Interviewer: The target is a DUF4440 domain-containing protein from Betaproteobacteria: MPMNLDPDLTAAVRHLIDSGCHYRMEALAACYAPDLRIVMVSENGETLTFDYAQNLAFFQSLKDAGAAPLNTAVIFNHAEAHEGIGYVSATRRMDLGQGEKRIVFTLMLRHDGARWQVFREHAVITGAASLLSKGNP

The starting design is a 66-residue minibinder: NELTPSETIEGVLRHAIRKLREDLTEPVKAVARRIVFFIKSLGSPGDPHYEEIEELIRQVEELIAQ

In silico complex, binder last:
């Protein structure tokens, strides 16, 4: 039952988050391995898959569009290193004007001798529960 | 000078439309798909700009289909 948060993994993931949220493209590129695969799952179960180049191009497009920095807040649910592979579960929150949504990330990282790099990411977008409103009180 | 979240979303979508009109290749389409996916996943019918955002999404999807 005890949970153990590997401090090197959580630091690497915080660095990734900070770099992406502020569109620091060179730093962000270094946080991912070239064989990256990302699967995003929406609230309704639709999925989209991205590779290394597509992921960086996405953040570059947000930067070029002048997007505001994203929310860097993160809660680590799990962070474990075993034989050069990292396994991290983290929860992030985002609000683009419609109420807060939670995104649960599962990240697999590989240590190349110098740094941890993400090579697998599974992101599940969950809605914040909203109370159903009756039309009339 | 800060933009509202809805103004940021509109700006990102308009930028994606511009990129698609300039270069209708698979790499550009892939980015546009992720932008639409991201916005659809975070959007809601209650957004005051939702109709404008929906129209921009429709334009992106039409360009991707070409």
């Amino acid at each position: 039952m005890p949970m153990n948060l590997d401090p090197d993994l959580t630091a690497a993931v915080r660095h990734l988050i900070d770099s992406g949220c502020h569109y620091r493209m060179e730093a962000l590129a270094a946080c991912y391995a070239p064989d990256l695969r990302i699967v995003m799952v929406s609230e309704n179960g639709e999925t989209l898959t991205f590779d290394y180049a597509q992921n960086l191009a996405f953040f570059q497009s947000l930067k070029d569009a002048g997007a505001a920095p994203l929310n860097t807040a993160v809660i680590f649910n799990h962070a474990e290193a075993h034989e050069g592979i990292g396994y991290v579960s983290a929860t992030r929150r985002m609000d683009l004007g419609q109420g807060e949504k939670r995104i649960v990330f599962t990240l697999m990282l590989r240590h190349d001798g110098a740094r941890w790099q993400v090579f697998r990411e599974h992101a599940v977008i969950t809605g914040a529960a909203s109370l159903l409103s009756k039309g009339n009180p | 000078n800060e933009l509202t979240p809805s103004e940021t979303i509109e700006g990102v979508l308009r930028h994606a439309i511009r990129k698609l009109r300039e270069d209708l290749t698979e790499p550009v389409k892939a980015v546009a798909r992720r932008i639409v996916f991201f916005i659809k996943s975070l959007g809601s019918p209650g957004d005051p700009h939702y109709e404008e955002i929906e129209e921009l999404i429709r334009q992106v999807e039409e360009l991707i289909a070409q």

Where do they meet?

Designer: Binder helix 1 lies against target L62, D64, A65, A67 and L96. Helix 2 covers the target's helical F58 and strand residues including M40, L48 and F50. All structures and binding effects here are computed, not measured.

Interviewer: How does the binder mutation A30->K affect the bound state?

Designer: It is essentially unaltered in the prediction, so A30 stays. On helix 2, lysine keeps alanine's contact with target Q54 and adds a hydrogen bond to the T49 backbone, without evident benefit.

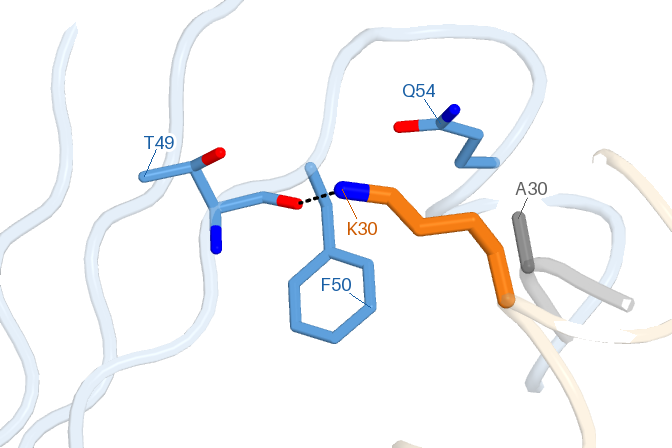
A30->K beside target T49, F50 and Q54, with the old side chain gray, the new one orange and target residues blue. Each close-up shows one of several predicted models, with close polar atoms joined by dashes; some don't hold up in repeat predictions, and the text doesn't count them.

Interviewer: Is T8->S an improvement or a regression?

Designer: A predicted improvement, and it enters the working design. Threonine on helix 1 rests against target A67, whereas serine hydrogen-bonds to the A68 backbone. Losing the methyl group may let the hydroxyl approach that loop.

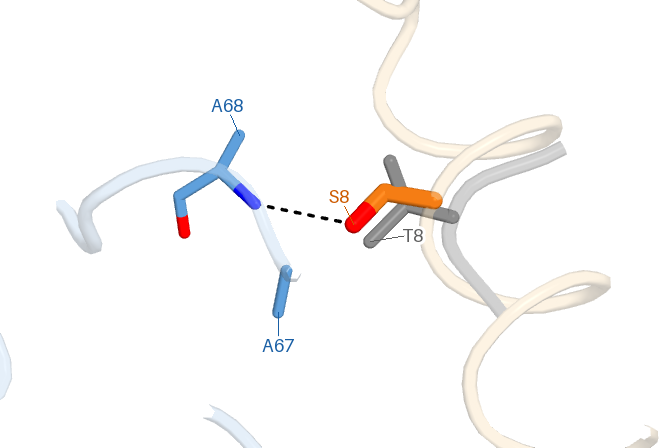
T8->S beside target A67 and A68.

Interviewer: My colleague thinks the L3->I variant binds more poorly. Is that true?

Designer: No, modelled binding is comparable, and L3 remains. Either side chain at this loop position only grazes target G66.

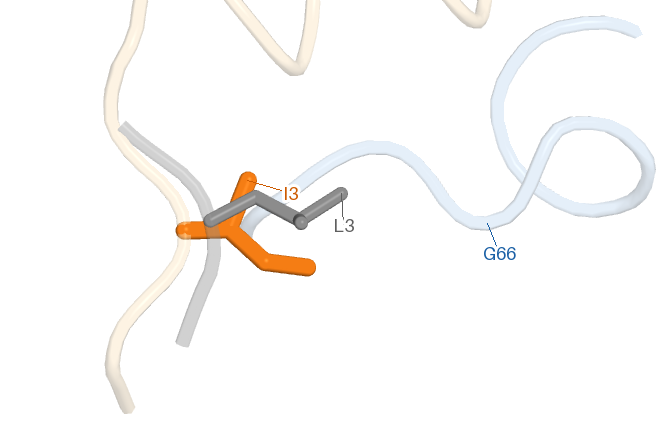
L3->I beside target G66.

Interviewer: Is F37->E an upgrade?

Designer: No, a large predicted downgrade. Phenylalanine on helix 2 lies across target strand residues M40, V41, S42, E46, T47 and L48. The glutamate variant cannot be placed reliably, but it plausibly sacrifices that packing and brings a negative charge near target E46.

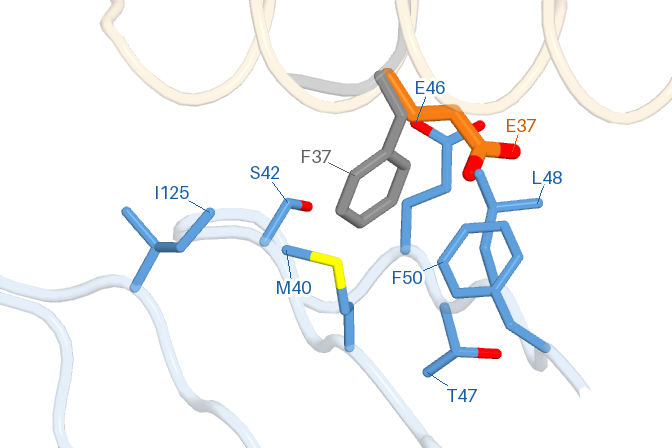
F37->E laid onto the earlier design's pose, with target M40, S42, E46 and L48.

Interviewer: Would ordering F38->V give me a better binder?

Designer: Yes, a better one is expected, and valine is carried forward. This helix 2 position trades contacts with target M94 and L96 for one with M40. The ring may be too bulky to settle comfortably here.

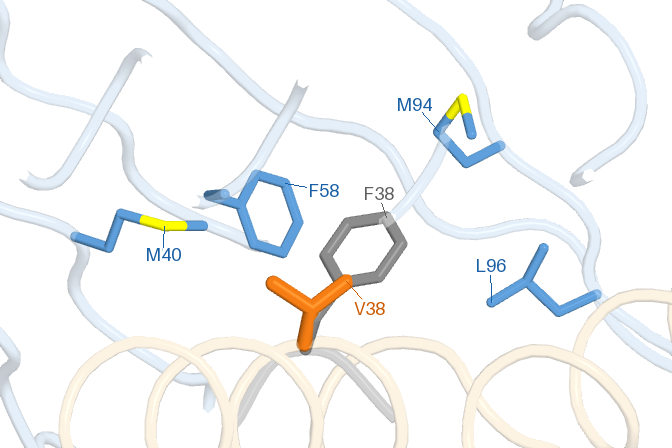
F38->V among target M40, F58, M94 and L96.

Interviewer: Do R34->E and I35->V together improve or worsen binding?

Designer: They greatly worsen predicted binding, so neither is kept. On helix 2, arginine contacts target L48, F50 and F58 and hydrogen-bonds to N55, while isoleucine also meets F58. The variant has no dependable pose. Shorter side chains may leave this hydrophobic patch poorly covered, but neither mutation can be blamed alone.

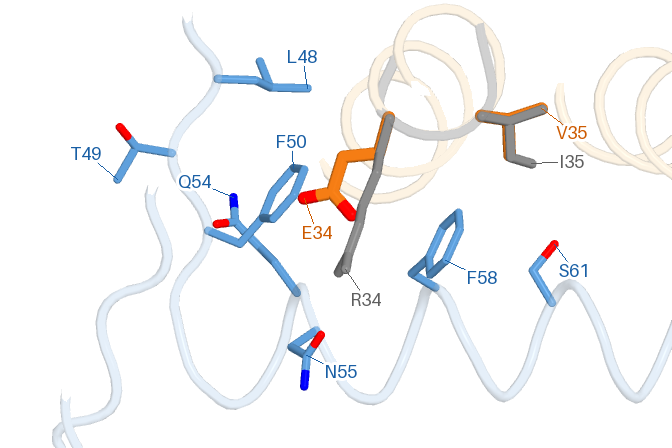
R34->E and I35->V laid onto the earlier design's pose, with target L48, F50, N55 and F58.

Interviewer: How would you characterise the impact of H15->K on the bound state?

Designer: The computed bound state is destabilised, so histidine stays on helix 1. Both residues touch target D64 and A65, and binder V12 and V38 even gain contacts with target A65 and F58, respectively. The contacts do not explain the loss.

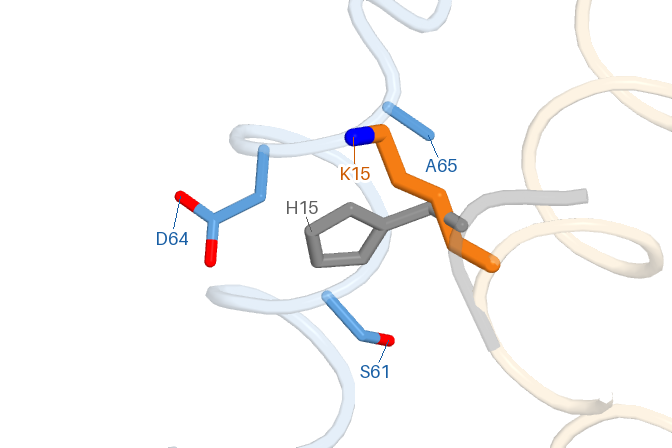
H15->K beside target S61, D64 and A65.

Interviewer: Is P5->D an improvement or a regression over the working design?

Designer: Neither; it is predicted to perform on par, and P5 remains. Proline on helix 1 sits against target L96, while aspartate only brushes L96 and G97, suggesting that this packing contributes little.

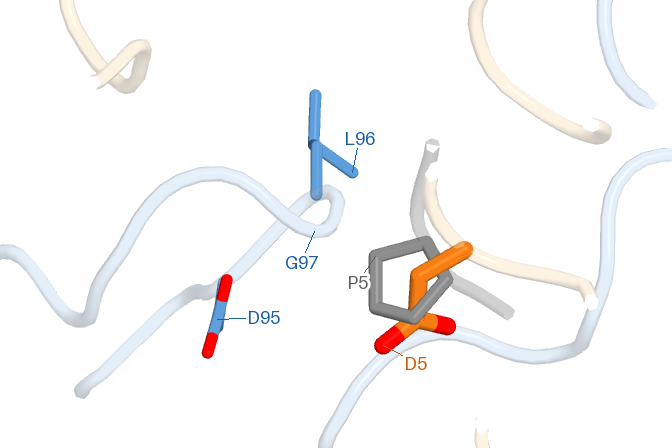
P5->D near target D95, L96 and G97.

Interviewer: My colleague suspects that V38->R weakens binding. Do you agree?

Designer: Yes, the prediction sides with your colleague, so valine stays. Arginine contacts target F58 instead of M40, and a backbone hydrogen bond between binder S41 and target K101 disappears. A long, charged side chain probably suits these nonpolar surroundings poorly.

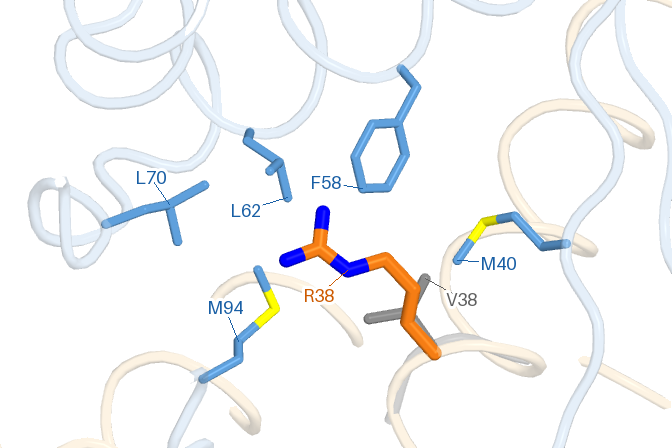
V38->R among target M40, F58, L62 and M94.

Interviewer: Is F37->N an upgrade?

Designer: No, a severe downgrade in the model, and F37 stays. No trustworthy bound arrangement emerges. Asparagine is neutral yet fails as glutamate does, which points to loss of the ring's broad contact with the target strands as the shared problem.

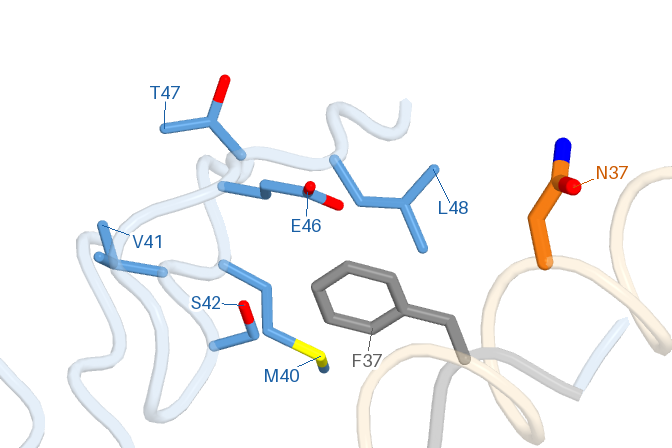
F37->N with target M40, V41, S42, E46, T47 and L48.

Interviewer: Would ordering I9->L give me a better binder than I have now?

Designer: No, an equivalent one by prediction, so I9 remains. Both isomers reach from helix 1 to target L96, which seems to accept either shape.

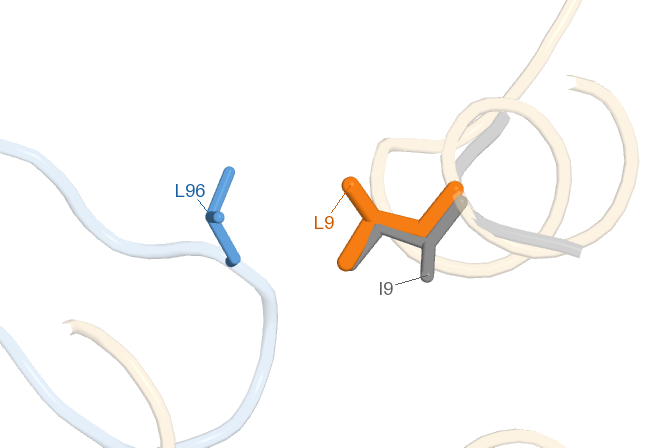
I9->L beside target L96.

Interviewer: Can you tell me whether R34->I improves or worsens binding?

Designer: It improves computed binding and joins the working design. Isoleucine gives up the hydrogen bond to target N55, keeps L48, F50 and F58, and adds Q54. Binder V12 also gains target A65, and binder V38 gains target F58. A compact hydrophobic residue probably matches this aromatic patch better than arginine, whose charge is costly to shield from water.

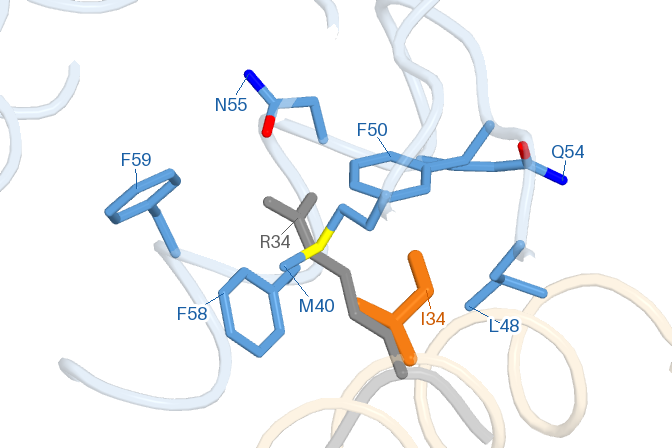
R34->I among target L48, F50, Q54, N55 and F58.

Interviewer: What does I9->V do to the bound state?

Designer: Its predicted stability is about the same, and I9 stays. The smaller valine still reaches target L96, while binder L42 picks up a contact with target M94.

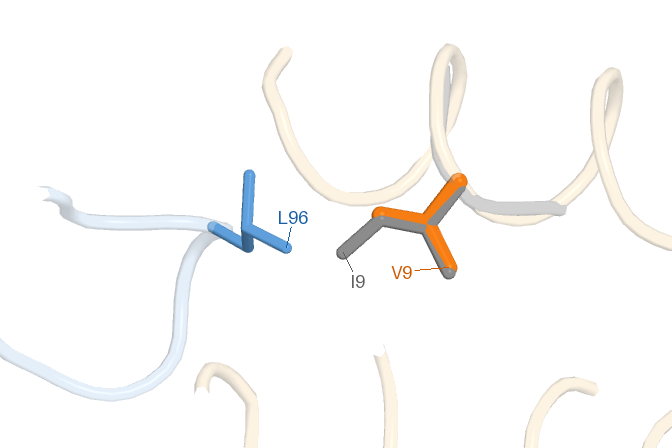
I9->V beside target L96.

Interviewer: In terms of binding, is L3->T an improvement or a regression?

Designer: Neither; it is modelled as on par and is not adopted. Leucine skims target G66 and threonine makes no lasting contact, so there seems little to lose.

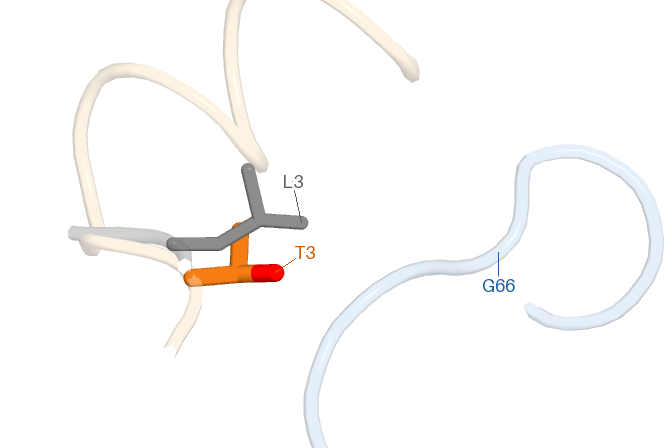
L3->T near target G66.

Interviewer: Is it true, as my colleague thinks, that D47->M binds more poorly?

Designer: No, it is predicted to bind more strongly, and it is kept. Aspartate in this binder loop touches and hydrogen-bonds to target Q98; methionine instead leans on L96. Covering that leucine may be worth more than a polar bond that competes with water.

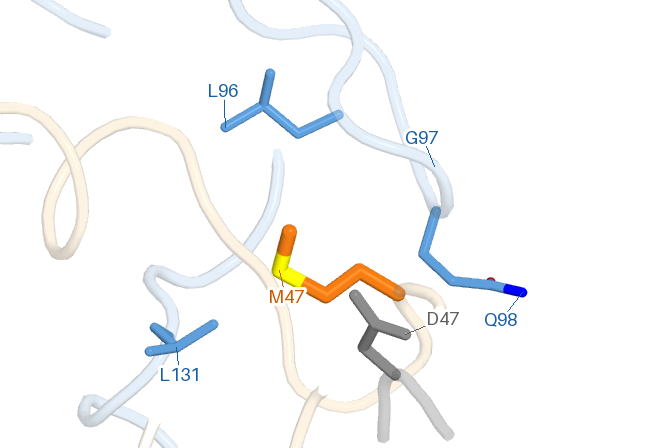
D47->M beside target L96, G97 and Q98.

Interviewer: Is V38->L an upgrade?

Designer: No, more of a sidegrade in the prediction, so valine remains. Both contact target M40 and F58, and with leucine, binder V31 also reaches F58. There appears to be room for a slightly larger aliphatic residue.

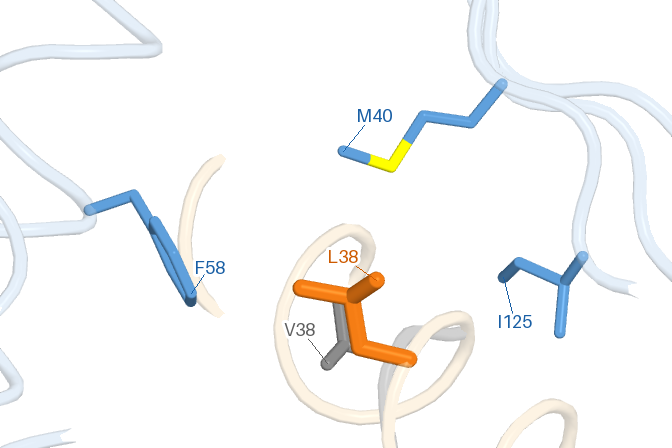
V38->L among target M40, F58 and I125.

Interviewer: Would ordering L3->I on the current working design give me a better binder?

Designer: No, an equivalent one is expected, and L3 stays. Leucine now lightly touches target G66 and A68. Isoleucine sits more firmly against A68, to no clear advantage.

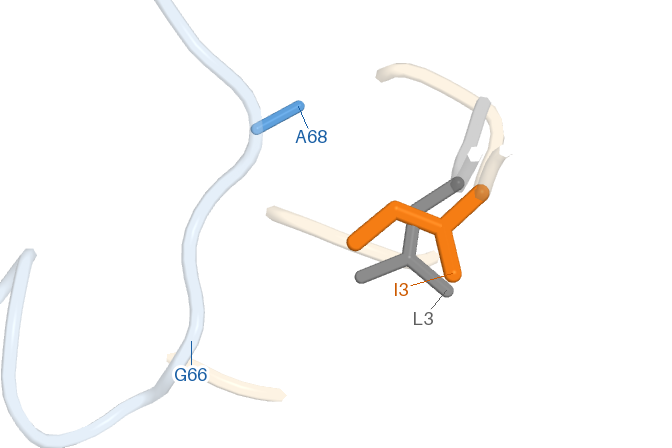
L3->I near target G66 and A68.

Interviewer: Do G11->A and F37->Y together improve or worsen binding?

Designer: They improve predicted binding, and both are kept. Tyrosine preserves the ring's packing and adds hydrogen bonds to the backbone of target M40, S42 and E46. Position 11, on helix 1, only grazes target A65 before and after. Binder S8 also gains target A67, and binder H15 gains target S61. The new bonds may help, and alanine may steady the helix, but their effects cannot be separated.

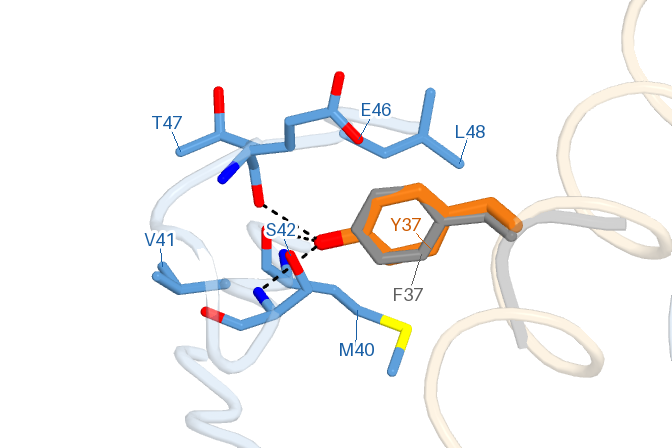
F37->Y with target M40, S42, E46, T47 and L48.

Interviewer: Which design comes out best overall?

Designer: The one carrying T8->S, G11->A, R34->I, F37->Y, F38->V and D47->M. It is predicted to bind far better than the start, with a confidently modelled interface: NELTPSESIEAVLRHAIRKLREDLTEPVKAVARIIVYVIKSLGSPGMPHYEEIEELIRQVEELIAQ

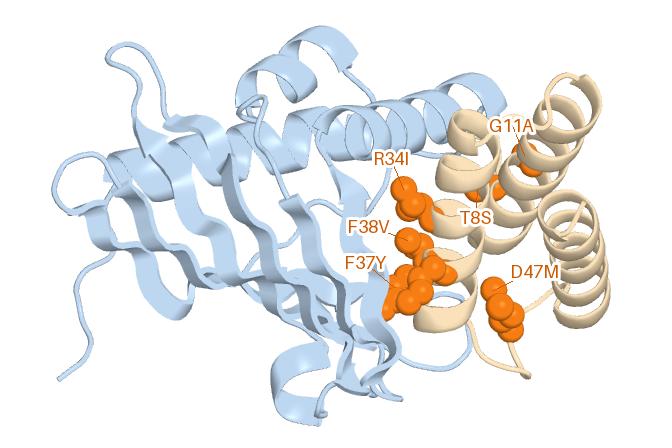
The whole final complex, with the target pale blue, the binder pale orange and side chains that differ from the start as orange spheres.

Interviewer: So what does this target want from a binder?

Designer: On binder helix 2, the predictions favor an aromatic ring at 37 across the target strands, with tyrosine also able to bond to their backbone. They favor aliphatic residues nearby: isoleucine at 34 against target L48, F50 and F58, and valine or leucine at 38 against target M40 and F58.

Around that core, they favor serine at binder position 8 for the target's A68 backbone, histidine over lysine at 15, and methionine at 47 against target L96. Binder positions 3, 5, 9 and 30 tolerate the mutations tried. The predictions argue against phenylalanine or arginine at 38, and most strongly against glutamate at 34 paired with valine at 35, or replacing the ring at 37 with a smaller polar or charged side chain.